The target is isochorismatase domain-containing protein 2-like from Nesoprosopis.

Target sequence: MIMNAARALLKQGRSALLLCDMQERNARVTYDFQRIIQNSAKLITALKMLEVPMIVAEQTPEILGKTVSELDISSAKGPFTKTHCSMYIPPVLKELSVICSGEKPDAIILIGMETHVCVELTAIDLRINEYEVHVVADCTTSYTQELKMYSLERMRGIGCHITTVENVLFKLLRDSTHKEFKNILHLTRH

Starting binder: GIEEAIESIDELAEKFPYDAFGGAKMVAMRVDSNESITEEERKKYKKMLQKLFDKIVEIIEKKRQ

Predicted structure:
Amino acid sequence: MIMNAARALLKQGRSALLLCDMQERNARVTYDFQRIIQNSAKLITALKMLEVPMIVAEQTPEILGKTVSELDISSAKGPFTKTHCSMYIPPVLKELSVICSGEKPDAIILIGMETHVCVELTAIDLRINEYEVHVVADCTTSYTQELKMYSLERMRGIGCHITTVENVLFKLLRDSTHKEFKNILHLTRH
Amino acid sequence: GIEEAIESIDELAEKFPYDAFGGAKMVAMRVDSNESITEEERKKYKKMLQKLFDKIVEIIEKKRQ
């Protein structure tokens, strides 16, 4: 049953970025992490230009390290420390409830590590709570490519939108008349 | 207990480093969330886990070379 194609949209003012556990030790053990971090840094910069708010979670940072320094999280809510795999925890819920001009967002843009553990469990919680979830495949990774790919299939199966940096940005921009179009195009060119 | 879990994971690290990494993360969550241990015990276990993670990461990085 095709419910509503409008659910695949991203709208400025109605979207939020969740960055899950992209921490120093997690990064060092995941597949292709340098490229994933580069993509994530570009996404974060572009979403800041588009005024998309960001929430960051970290699992046990005293042990696993802080969010990698390549990512500019200076304007984020958090980082919130968690002892659960999912970042769908009380302090994050509190921020979500008001982060879009006093309301919760329609859609979540989700990135982080590890795709098959904390990212997937976060996606499940968000879907249970009726958020539209856009999992940015080129901003998430697991120990192996295989673990990541099966996880993305499972997340698609629960109604997540499996997407990329470029797709997210063009959904938010809509067309070349957006004031940030040229800046974002230059940021994401290759 | 927690110390026994850390020792079990340490024994796995050479042969199954990704499983060891995942297991160590689960133990780290137990250490942070456990209300029945003292802060001195928590500090001890965190130090043990930091060393365990360093070992596991080193094993994984060597395999990628």

Nothing here was tested in a lab: the structures and all effects on binding are a model's predictions.

## Glu61 to asparagine

The binder's Glu61, in helix 3, forms a salt bridge with the target's Arg28. What does E61N do?

By the model, the variant is less likely to bind. Asn61 only grazes Arg28, probably because it is shorter and has no charge to attract the arginine.

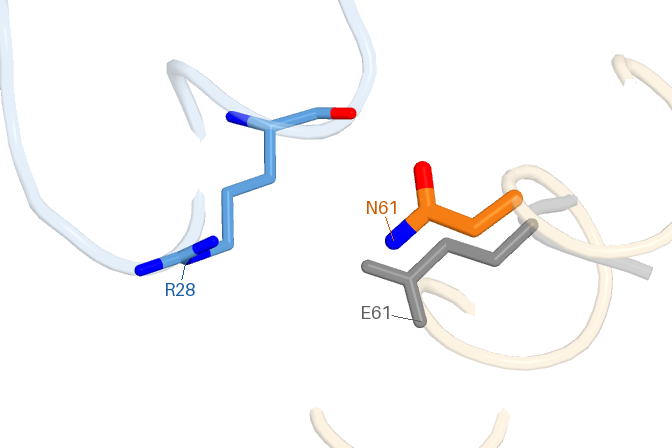
E61N beside Arg28, with the old side chain in gray, the new one in orange and the target in blue. In every panel, a dashed line is a polar contact in that particular model; the text counts only contacts that most of the models share.

## Asp32 to methionine

Asp32, in the binder's helix 2, rests against the target's Thr83. How does D32M fare?

The model finds this variant more likely to bind, and it becomes the baseline. Met32 leaves Thr83 for the target's Thr60 and Ile63, and the binder's Ala28 now meets Ile63 too. A long nonpolar side chain seems to suit this patch better than a short acid.

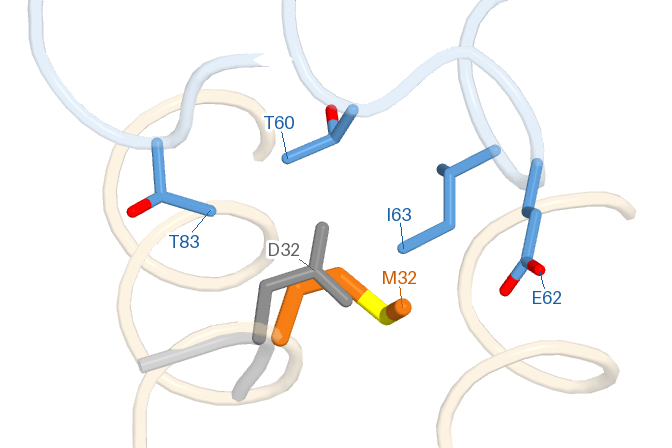
D32M with the target's Thr60, Glu62, Ile63 and Thr83.

## Met26 to isoleucine

The binder's Met26, also in helix 2, has no lasting contact with the target. Does M26I matter?

The predicted chance of binding is about the same, so methionine stays. Ile26 finds no steady partner either, which suggests the position contributes little directly.

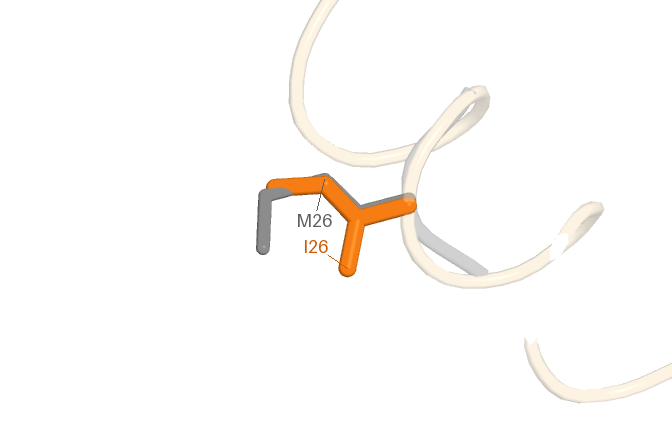
M26I, with no target residue near enough to draw.

## Phe53 to histidine

In helix 3, the binder's Phe53 lies against the target's Arg25, Ile63 and Leu64. What happens with F53H?

Binding becomes less likely, by the model. His53 keeps only Ile63, and its polar ring is probably a poorer match for these largely greasy surroundings.

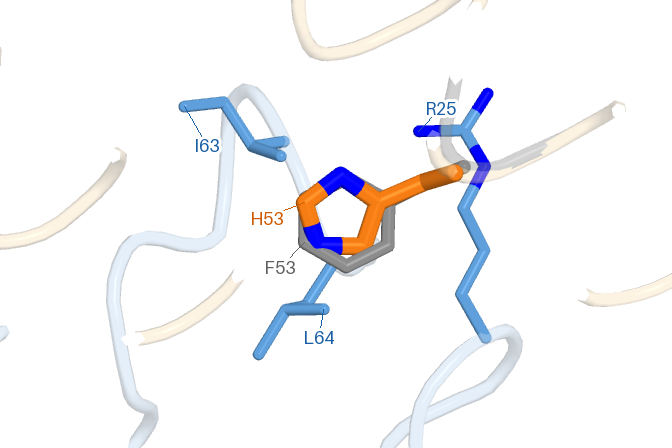
F53H with the target's Arg25, Ile63 and Leu64.

## Lys46 to asparagine

Lys46, in the binder's helix 3, makes a salt bridge with the target's Glu62 and leans on Ile63. What comes of K46N?

This variant is predicted to be less likely to bind. Asn46 still touches Ile63, but the bridge is gone, which is the probable cause. The binder's Met32 also slips off Ile63.

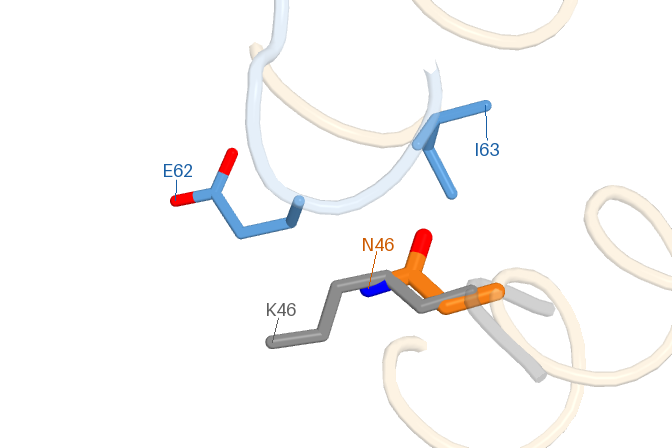
K46N near the target's Glu62 and Ile63.

## Met29 to glutamate

From helix 2, the binder's Met29 reaches the target's Gln59, Thr83, His84 and Cys85. How does M29E compare?

The model rates it less likely to bind. Glu29 retains only Thr83, suggesting that it cannot settle into the site as methionine's flexible, uncharged chain does.

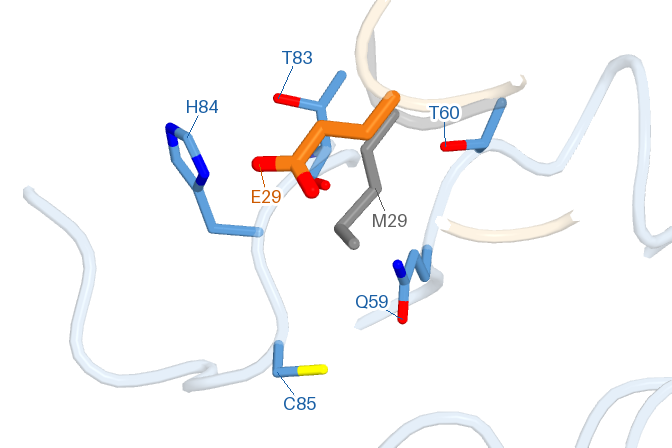
M29E with the target's Gln59, Thr60, Thr83, His84 and Cys85.

## Arg64 to leucine

Near the end of helix 3, the binder's Arg64 hydrogen-bonds to the backbone of the target's Arg28, Val29 and Thr30, and rests on Val29. What does R64L change?

The predicted likelihood of binding falls. Leu64 merely brushes Arg28. Its side chain cannot donate hydrogen bonds to the target's backbone, which likely explains the drop.

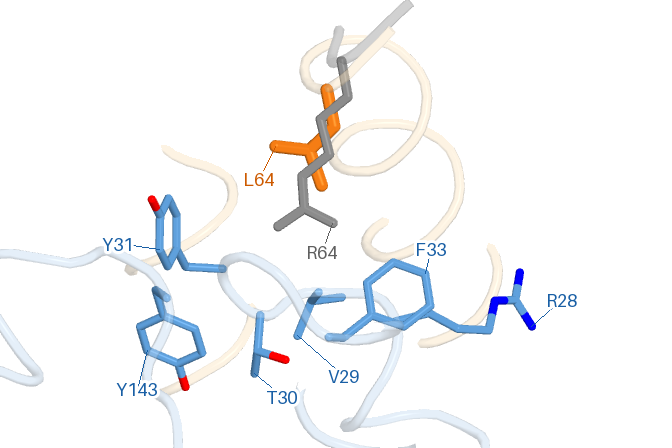
R64L with the target's Arg28, Val29, Thr30, Tyr31, Phe33 and Tyr143.

## Phe53 to asparagine

What if F53N replaces the binder's ring that sits against the target's Arg25, Ile63 and Leu64?

The variant is far less likely to bind, by the model. Asn53 hydrogen-bonds to the backbone of Arg25 but gives up the nonpolar packing, and the binder's Lys46 loses its bridge to the target's Glu62. A small polar group appears to be a poor trade for hydrophobic bulk.

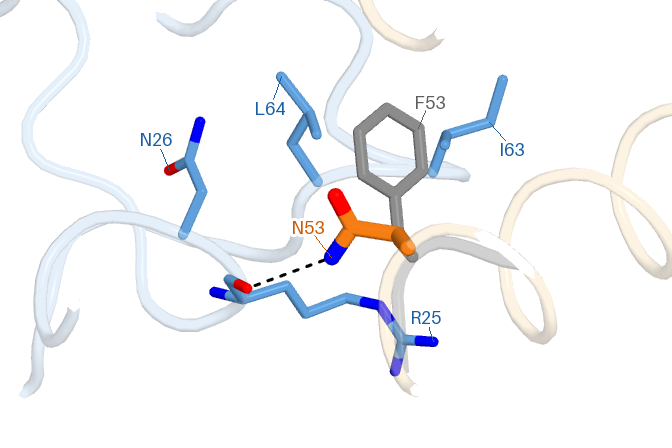
F53N with the target's Arg25, Asn26, Ile63 and Leu64.

## Met32 to glutamine

The baseline's Met32 touches the target's Thr60 and Ile63. Where does M32Q lead?

It leads to a design the model considers less likely to bind. Gln32 touches Thr60 and Thr83 but misses Ile63. Since glutamine is about as long as methionine, nonpolar character probably matters beyond reach alone.

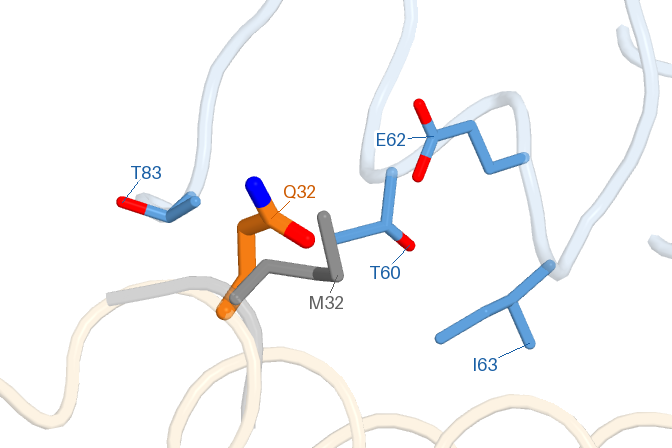
M32Q with the target's Thr60, Glu62, Ile63 and Thr83.

## Lys46 to leucine

The binder's Lys46 pairs with the target's Glu62 while lying against Ile63. What is the effect of K46L?

The model judges binding less likely. Like asparagine, leucine keeps Ile63 and loses the salt bridge, and the binder's Ala28 and Met32 come away from Ile63. Both substitutions point to the value of the positive charge.

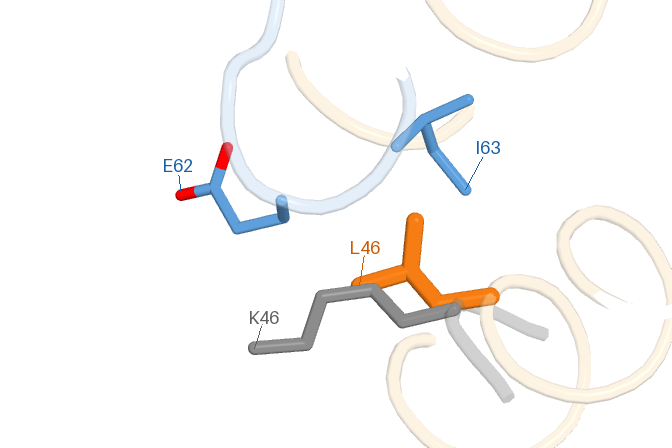
K46L near the target's Glu62 and Ile63.

## Val57 to phenylalanine

Val57, in the binder's helix 3, sits against the target's Arg28 and Val29. How does V57F turn out?

By the model, it is far less likely to bind. Phe57 touches the same residues, so the contacts alone do not explain so large a drop. The ring may be too bulky for the space.

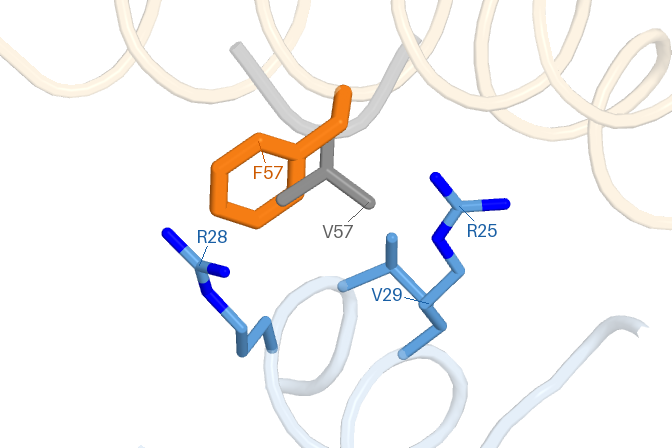
V57F with the target's Arg25, Arg28 and Val29.

## Glu61 to phenylalanine

What follows when E61F puts a ring in place of the binder's acid that pairs with the target's Arg28?

The variant is less likely to bind in the prediction. Phe61 hardly reaches Arg28. With both a small polar residue and a large aromatic one falling short, the missing charge is the likeliest reason.

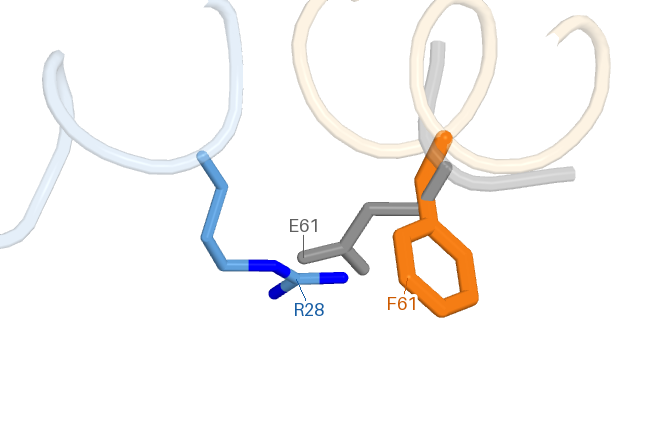
E61F beside the target's Arg28.

## Met29 to isoleucine

The binder's Met29 fits among the target's Gln59, Thr83, His84 and Cys85. What does M29I bring?

The model makes this variant less likely to bind. Ile29, like glutamate, holds on to Thr83 alone. Being hydrophobic is apparently not enough, and the site seems to need methionine's long, unbranched shape as well.

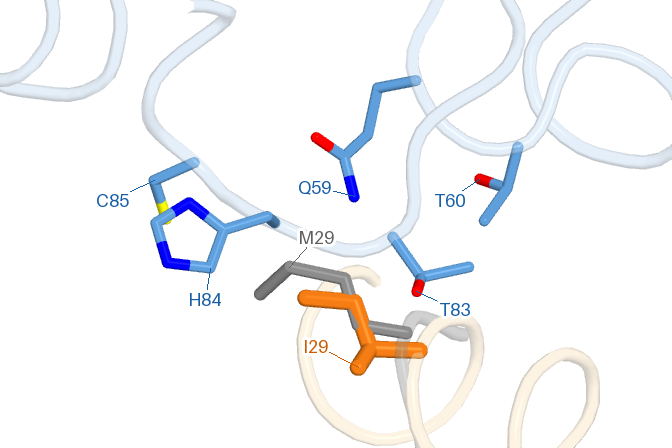
M29I with the target's Gln59, Thr60, Thr83, His84 and Cys85.

## Val57 to isoleucine

The binder's Val57 contacts the target's Arg28 and Val29. What difference does V57I make?

Binding is more likely, by the model, and the substitution joins D32M in the baseline. Ile57 keeps both partners and adds the target's Arg25, while the binder's Gln50 regains contact with the target's Ile63. One extra carbon plausibly fills a space that phenylalanine overfills.

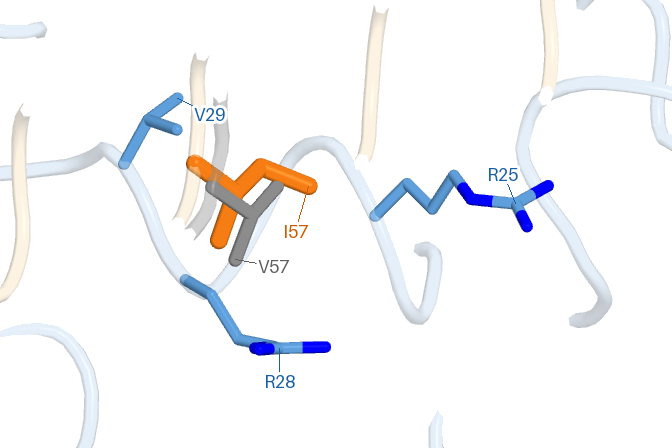
V57I with the target's Arg25, Arg28 and Val29.

## Gln50 to histidine

In helix 3, the binder's Gln50 touches the target's Arg25 and Ile63 and hydrogen-bonds to the backbone of Glu62. How does Q50H do?

The model finds the variant more likely to bind, making it the new baseline. His50 preserves those contacts and hydrogen-bonds to Arg25 through both its side chain and its backbone. Farther along, the binder's Arg64 gains a hydrogen bond to the backbone of the target's Tyr143. These added polar links probably account for the gain.

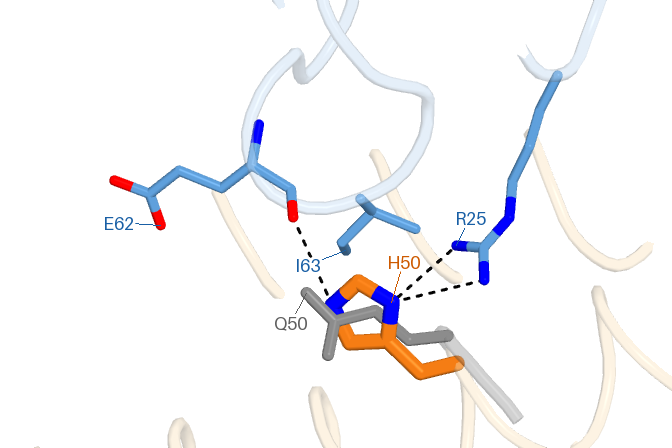
Q50H with the target's Arg25, Glu62 and Ile63.

## Phe53 to leucine

In this baseline, the binder's Phe53 still meets the target's Arg25, Ile63 and Leu64. What happens with F53L?

The variant is about as likely to bind, by the model, and phenylalanine stays. Leu53 touches only Arg25, so the contacts do not explain the tie. Set beside histidine and asparagine, it suggests that hydrophobicity matters more here than a ring.

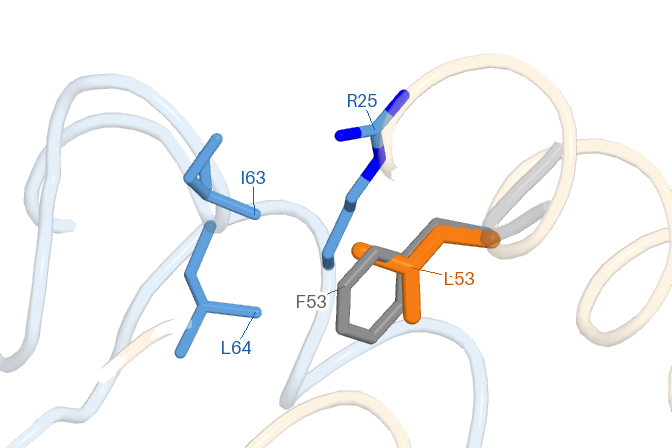
F53L with the target's Arg25, Ile63 and Leu64.

## What the target wants

The best design carries D32M/Q50H/V57I. By the model, it is far more likely to bind than the starting binder, and its interface is predicted with confidence.

Final binder: GIEEAIESIDELAEKFPYDAFGGAKMVAMRVMSNESITEEERKKYKKMLHKLFDKIIEIIEKKRQ

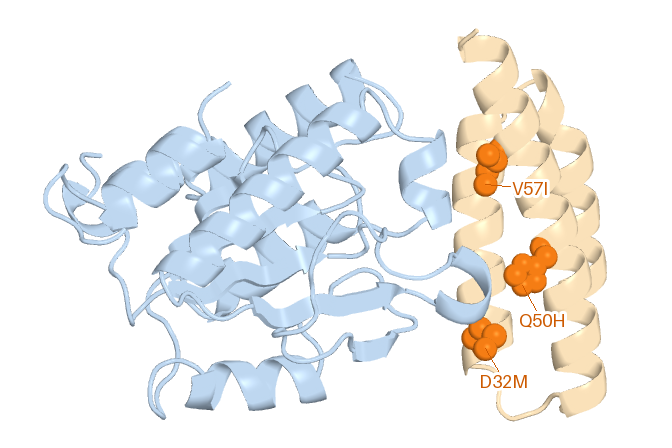
The final complex, with the target in pale blue, the binder in pale orange and side chains that differ from the start as orange spheres.

The predictions favor a nonpolar center on the binder's helices 2 and 3. That means methionine at 29 for the site around the target's His84, methionine at 32 for Thr60 and Ile63, phenylalanine or leucine at 53, and isoleucine at 57 against Arg25, Arg28 and Val29.

Around that center, they favor well-matched polar partners: the binder's Lys46 for the target's Glu62, Glu61 for Arg28, His50 for Arg25, and Arg64 for the backbone around Val29. The binder's Tyr18, Phe21, Lys25 and Asp54 also line the interface but were never varied.

The changes to avoid, by the same predictions, are removing the charges at binder positions 46, 61 or 64, putting polar residues at 29, 32 or 53, and trading Met29 for branched isoleucine. The steepest predicted losses come from a small polar residue at 53 and a bulky ring at 57.